The target is a bacterial DUF1456 domain-containing protein.

Target sequence: MKTNDILYKTSKALGLSEAEILEAYTLEGYEMDPKHLEALLKKRVDKDFVLCSYEELGMFLDGLVTLKRGPSPKKPGDDEAVELTNNLILKKLRIALELKEPETEIIFGLGDVTLSKQELKSLFRKEGHKNFKTCSDELLIAFLDGLDEFYYTGEEV

Starting nanobody, numbered sequentially rather than by an antibody scheme: QVQLVESGGGLVQAGGSLRLSCAVSGRTVSFYNIGWFRQAPGKEREFVATIRYKDGRTLYADSVKGRFTISRDTAKNMVFLQMNSLKIEDTALYYCAVLVPAEDANGRKISFELYWGQGTQVTVSS

This is the structural model for those sequences.
């Protein structure tokens, strides 16, 4: 559910078509089934809903990095935690979108969150650092909502 | 190319007011998100305020809440920062910044550009 929400919100915020999402998986050497992807993007209450694994979410994020930045021998966070935490998700998104501190502050602000420069730096420190700040689910969602507002083109239904 | 020109800075006594303006020109920016930043001597640049394009909702750094008001005139591509009850600590170079959606070489909308003005100096004296 959380993983499905992150996949959906990221894709929506960036205006990615299903074809572009599939391309991200292909860039990671994974042939994602289009029917399976459709199921991953459904709401929890939908009878065709399928839970997105952390592995599937991670491959999407790494594929997004490759799609934007080109191939690299080292993926964001490969030398850090073994599990896909909210901090690692945020790090992969920052690298994929080439966000520096001012851009990231603006995006969080668009999601109704004000972070000090120190708090922002703490979110991107390696886990185990003295001043490491855990990224909550609420904080990650605020970032994704900020991205959705940022990429809004001015057209509404 | 987007260009940003700040104006309205100056010398003011503590407790006074100033109104900063940011004129945005170049390609169409009527839906873009605009923020104010500031940098005091010897300090890192810090966020001040932003106005959300979608609904005009404003967000402020805690240090300026209740004293500063961001607003916009989208028809003239202008953004304003009304600064009231100014403190010595508000002395800084004030920048506007515009974060603009962009397309990559393949036409994908997963890119952005950040544009900065040259800044306008605000000096608050006792």
């Amino acid at each position: 559910m959380k993983t499905n929400d992150i996949l959906y919100k990221t894709s929506k915020a960036l205006g990615l078509s299903e074809a572009e999402i599939l391309e991200a998986y292909t860039l990671e050497g994974y042939e994602m089934d289009p029917k399976h992807l459709e199921a991953l993007l459904k709401k929890r209450v939908d009878k065709d809903f399928v839970l997105c694994s952390y592995e599937e979410l991670g491959m999407f994020l790494d594929g997004l990095v490759t799609l934007k930045r080109g191939p690299s021998p080292k993926k964001p966070g490969d030398d850090e935690a073994v599990e896909l935490t909210n901090n690692l998700i945020l790090k992969k998104l920052r690298i994929a979108l080439e966000l520096k501190e001012p851009e990231t502050e603006i995006i969080f602000g668009l999601g109704d969150v004000t972070l000090s420069k120190q708090e922002l730096k703490s979110l991107f420190r390696k886990e185990g650092h003295k001043n490491f700040k855990t990224c909550s689910d609420e904080l990650l969602i605020a970032f994704l909502d900020g991205l959705d507002e940022f990429y809004y083109t001015g057209e509404e239904v | 190319q987007v260009q940003l020109v700040e104006s309205g800075g100056g010398l003011v006594q503590a407790g006074g007011s100033l109104r900063l303006s940011c004129a945005v020109s170049g390609r169409t920016v009527s839906f873009y998100n605009i923020g104010w930043f500031r940098q005091a001597p010897g300090k890192e640049r810090e966020f001040v305020a932003t106005i959300r394009y979608k609904d005009g909702r404003t967000l402020y750094a805690d240090s300026v809440k209740g004293r500063f008001t961001i607003s916009r005139d989208t028809a003239k591509n202008m953004v304003f920062l009304q600064m009231n009850s100014l403190k010595i600590e508000d002395t800084a170079l004030y920048y506007c910044a515009v974060l603009v959606p962009a397309e990559d070489a393949n036409g994908r909308k997963i890119s952005f550009e950040l544009y900065w003005g040259q800044g306008t100096q605000v000096t608050v004296s006792s």

Every structure and binding effect described here is predicted by computation, not measured.

## Mutant 1: N33F

The first substitution is N33F, in the binder's CDR1, where the asparagine rests against target L110. The predicted effect is a tighter hold on the target.

F33 keeps L110 and also reaches target F150, and the pose shifts. An aromatic ring probably suits these hydrophobic neighbors better than a small polar amide does. This mutant becomes the parent, the best design so far and the one on which the next substitutions are made.

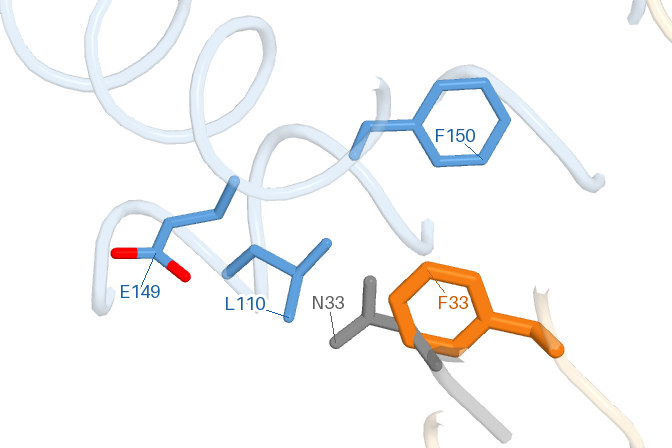
N33F, with the old side chain in gray, the new one in orange, and target L110, E149 and F150 in blue. Dashes in these pictures mark polar contacts in a single prediction; the description keeps to bonds found in a majority of the models.

## Mutant 2: E103G and R108E

In CDR3, binder E103 has no lasting target contact, while R108 forms salt bridges with target E20 and E23 and touches L67. If you make E103G and R108E, predicted binding goes down.

Neither new residue engages the target, and the pose moves. Placing a negative charge near acidic residues is the likely problem, though glycine could also loosen the loop. The parent stays.

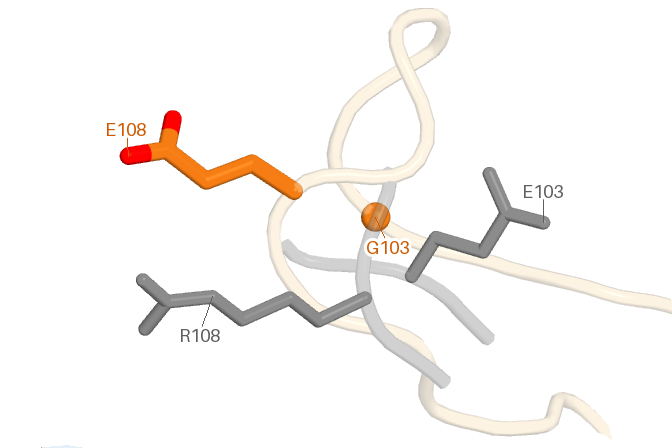
R108E and E103G, with the old binder laid onto the new pose and no target residue close enough to draw.

## Mutant 3: Y32T and F33D

Binder Y32 hydrogen-bonds to the backbone of target E149, F150 and Y151 and lies against F150, Y151 and T153. F33 touches target L110 and F150. With Y32T and F33D in place, the target is predicted to be engaged less well than by the parent.

T32 loses its contacts, D33 keeps only L110, and the pose shifts. Removing both rings and putting a charge on a hydrophobic patch could each hurt. Neither substitution is kept.

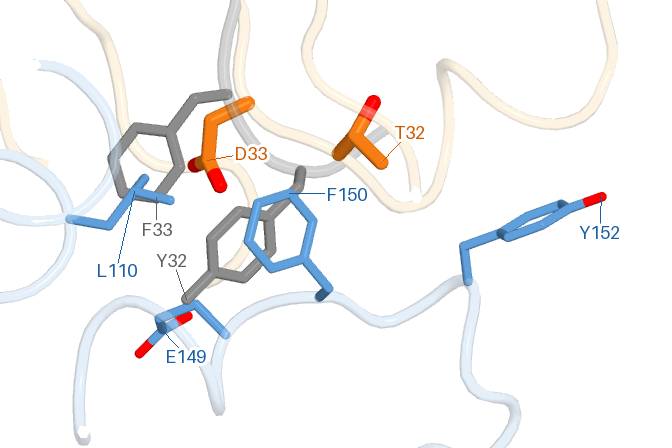
Y32T and F33D near target L110, E149, F150 and Y152, with the old binder laid onto the new pose.

## Mutant 4: R52S

R52, in the binder's CDR2, forms a salt bridge with target E149, hydrogen-bonds to its backbone and leans on Y152 and T153. When R52S is modeled, the complex is destabilized.

Serine makes no consistent contact, presumably because it lacks both the reach and the charge to engage E149. R52 is retained.

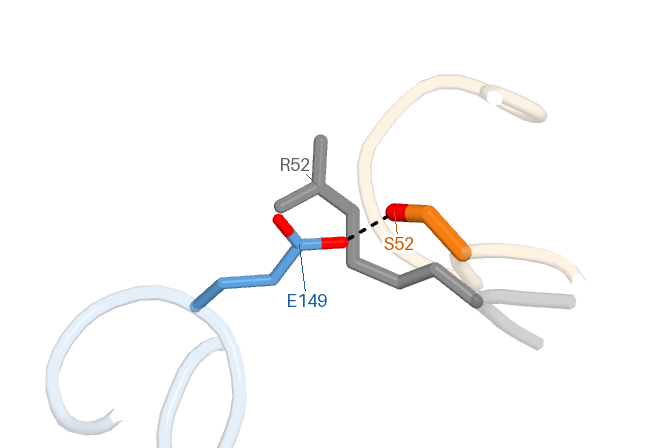
R52S near target E149, with the old binder laid onto the new pose.

## Mutant 5: R57Y

The next substitution is R57Y, also in CDR2. Binder R57 touches target L110, hydrogen-bonds to its backbone and pairs with the charge of E149. The predicted hold is looser.

Tyrosine still lies against L110 but loses the polar interactions, suggesting that a ring cannot replace the positive charge here. The parent is unchanged.

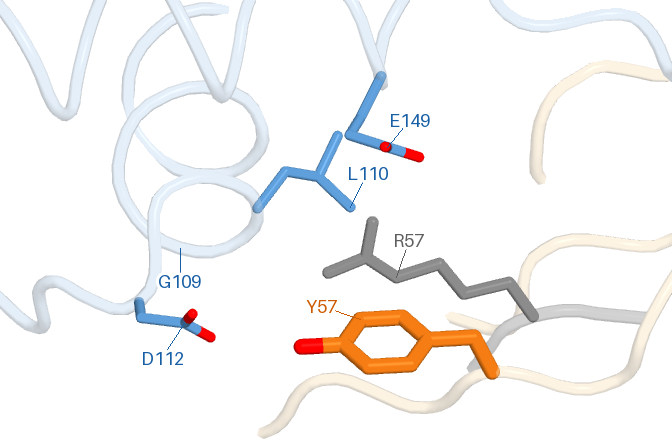
R57Y beside target G109, L110, D112 and E149.

## Mutant 6: F33Q and S111I

Binder F33 spans target L110 and F150, whereas S111 in CDR3 has no persistent contact. If you make F33Q and S111I, expected binding falls.

Q33 touches F150 but gives up L110, and I111 finds no partner. This fits a preference for a hydrophobic ring at binder position 33, although I111 may share the blame. Both substitutions are dropped.

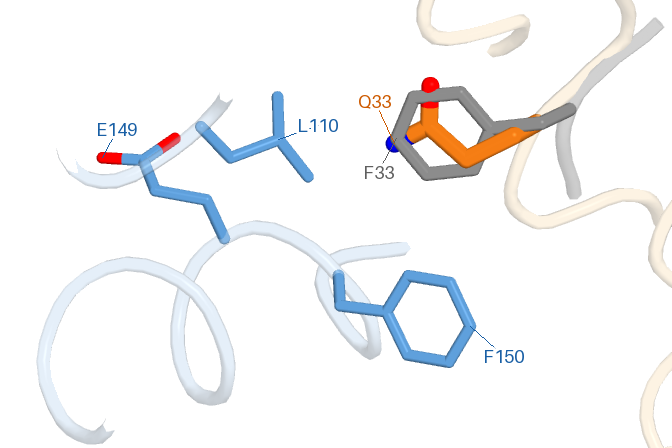
F33Q beside target L110, E149 and F150.

## Mutant 7: Y32H and I110R

Binder Y32 lies along the target's E149 to T153 stretch, and I110 in CDR3 only grazes target K68 and L97. With Y32H and I110R in place, the modeled binder engages the target better than the parent does.

H32 keeps a hydrogen bond to the backbone of target F150. R110 gains one to the backbone of target G15, plus a salt bridge with E20. Elsewhere, binder K54 and A105 form hydrogen bonds to the backbones of target T153 and K68, respectively. The new polar contacts may outweigh those lost with the tyrosine, but neither substitution can be credited alone. Both enter the parent.

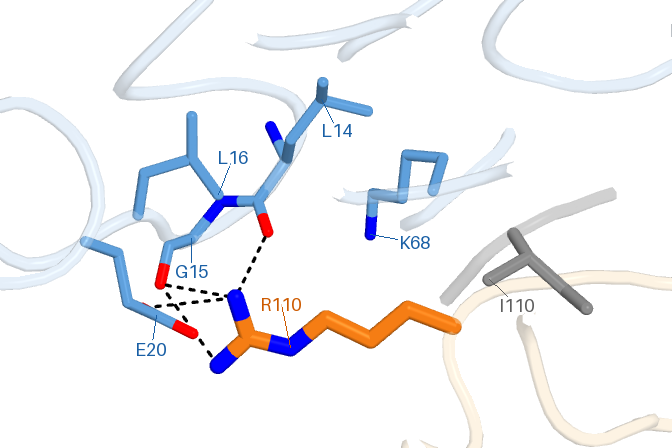
I110R near target L14, G15, E20 and K68, with the old binder laid onto the new pose.

## Mutant 8: K109F

K109, in the binder's CDR3, makes no regular contact with the target. When K109F is modeled, the complex becomes less stable.

F109 nestles against target L14, L16, L67 and K68, but the pose shifts. Binder H32 loses its hydrogen bond to target F150, and framework E44 and R45 lose their links to target K121 and K117. The local gain probably costs more elsewhere, so K109 stays.

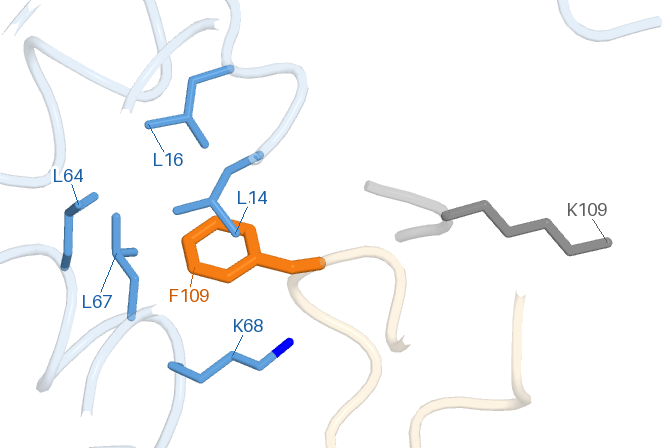
K109F among target L14, L16, L67 and K68, with the old binder laid onto the new pose.

## Mutant 9: R110K and L114M

This mutant combines R110K and L114M in CDR3. Binder R110 bonds with target G15 and E20, and L114 touches target P102. The computed hold is tighter.

K110 gives up those bonds and only brushes target K68, Y151 and T153, while M114 covers both P102 and E103 of the target. The longer, flexible methionine may fit this helix better, though the pair does not isolate its effect. Both substitutions are carried forward.

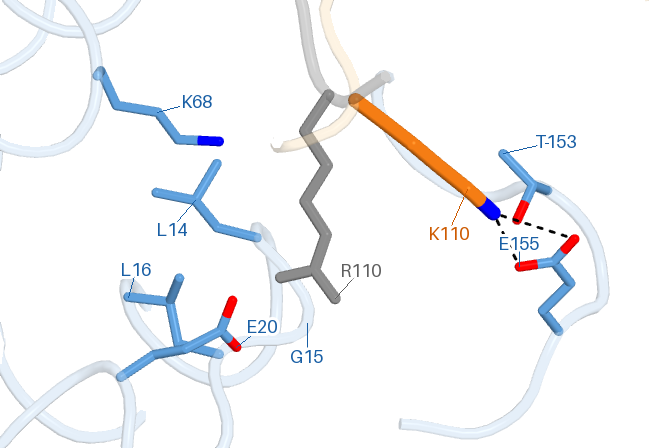
R110K near target G15, E20, K68 and T153.

## Mutant 10: K109D and M114R

Binder K109 skims target K68, and M114 rests on target P102 and E103. If you make K109D and M114R, predicted binding drops.

D109 forms a salt bridge with target K68, and R114 forms one with target E103. However, binder position 114 and W116 both lose touch with P102. Exposed salt bridges compete with water and may not repay the lost hydrophobic contact. The parent stands.

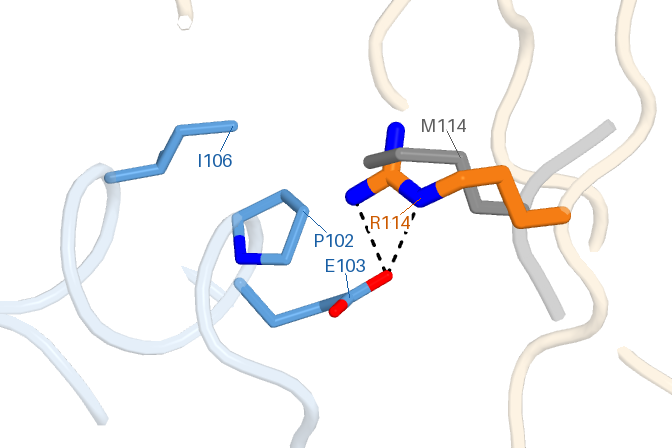
M114R beside target P102, E103 and I106.

## Mutant 11: R52H and D55E

In CDR2, binder R52 grips target E149 and touches Y152, which binder D55 hardly reaches. With R52H and D55E in place, predicted engagement is far worse than the parent's.

H52 hydrogen-bonds to the backbone of Y152 and E55 settles against that residue, but position 52 no longer holds E149. Histidine is shorter and mostly neutral, so the lost salt bridge is a likely cause, as with R52S. The added effect of E55 is unknown, and neither is kept.

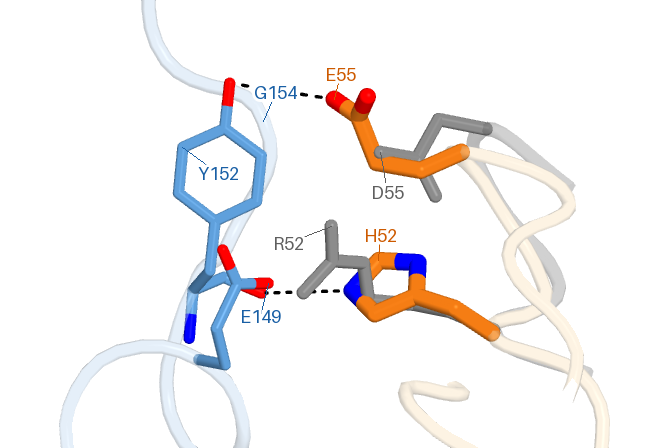
R52H and D55E near target E149, Y152 and G154.

## Mutant 12: L99N

Binder L99, in CDR3, sits against target F150. When L99N is modeled, the complex is strongly destabilized.

N99 still touches F150, while binder D62 loses its hydrogen bond to target T114 and M114 leaves target P102. Asparagine is close to leucine in size, so the likely cost is burying a polar amide against an aromatic ring. L99 remains.

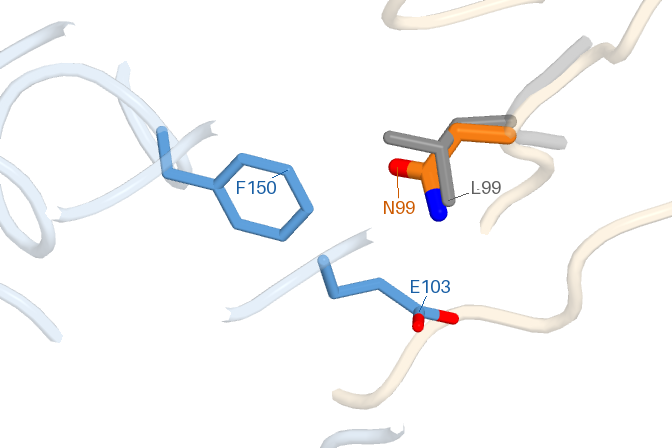
L99N beside target E103 and F150.

## Mutant 13: K54F

Here the substitution is K54F, in CDR2, where the binder's lysine hydrogen-bonds to the backbone of target T153. The predicted hold is tighter.

F54 trades that bond for contact with target Y152, T153 and G154. A flat ring lying along this loop probably buries more surface than a mobile lysine does. This mutant is the new parent.

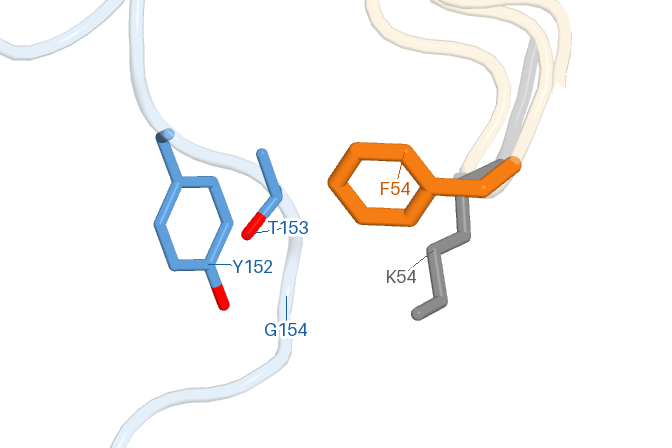
K54F beside target Y152, T153 and G154.

## Mutant 14: F33W and R52S

Binder F33 contacts target L110 and F150, and R52 engages target E149 and Y152. If you make F33W and R52S, predicted binding falls sharply.

W33 keeps both neighbors and adds a hydrogen bond to the F150 backbone, but S52 again has no stable contact. R52S was already unfavorable alone in an earlier parent, so it probably contributes here, leaving tryptophan's own effect unresolved. Neither is adopted.

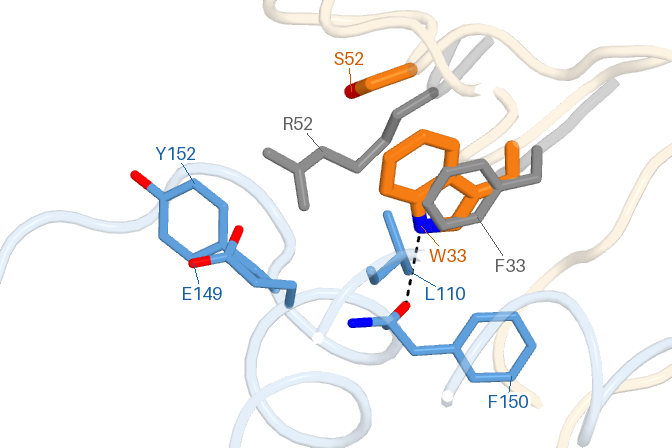
F33W and R52S near target L110, E149, F150 and Y152.

## Mutant 15: K110R

Binder K110 now rests against target L14. With K110R in place, the target is predicted to be engaged about as well as by the parent.

Arginine restores the hydrogen bond to target G15 and the salt bridge with E20, apparently for little net benefit. This suggests that L114M drove the gain in mutant 9, although the parent has changed since then. K110 stays.

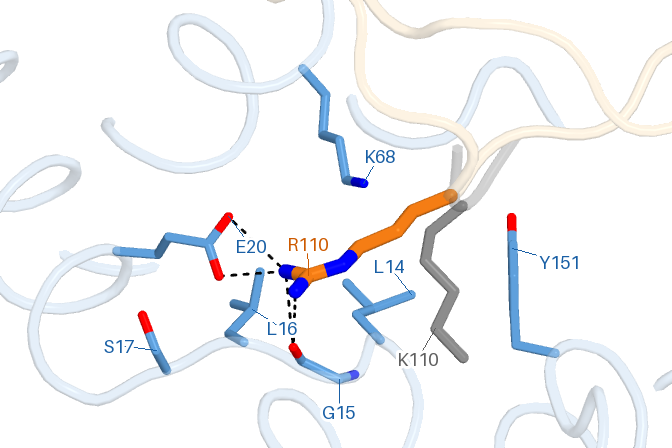
K110R near target L14, G15, E20 and K68.

## What the predictions favor

The best design overall is mutant 13, which differs from the start by Y32H, N33F, K54F, I110K and L114M. It is predicted to bind far better than the starting nanobody, with a confidently modeled interface.

Final sequence: QVQLVESGGGLVQAGGSLRLSCAVSGRTVSFHFIGWFRQAPGKEREFVATIRYFDGRTLYADSVKGRFTISRDTAKNMVFLQMNSLKIEDTALYYCAVLVPAEDANGRKKSFEMYWGQGTQVTVSS

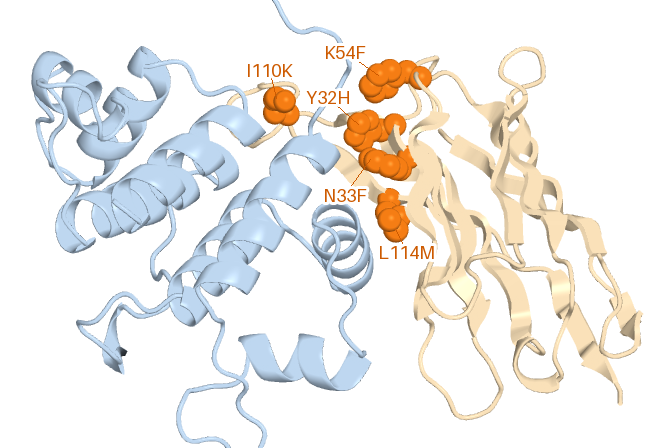
The final complex, with the target in pale blue, the binder in pale orange and the side chains that differ from the start as orange spheres.

The predictions favor hydrophobic cover for the target's nonpolar surfaces. Binder F33 spans target L110 and F150, L99 also meets F150, and F54 lies along target Y152 to G154. Methionine appears to suit binder position 114, joining framework F37 and W116 around target P102.

They also favor positive charge facing the target's acidic residues: binder R52 and R57 at target E149, and probably R108 at target E20 and E23. Lysine and arginine serve about equally at binder position 110, and histidine at position 32 preserves a hydrogen bond to the target backbone.

On this evidence, avoid polar side chains at binder positions 33 and 99, and avoid replacing the arginines at 52, 57 and 108. Be wary, too, of a new ring or salt bridge, as at binder positions 109 and 114, that comes at the expense of contacts already in place.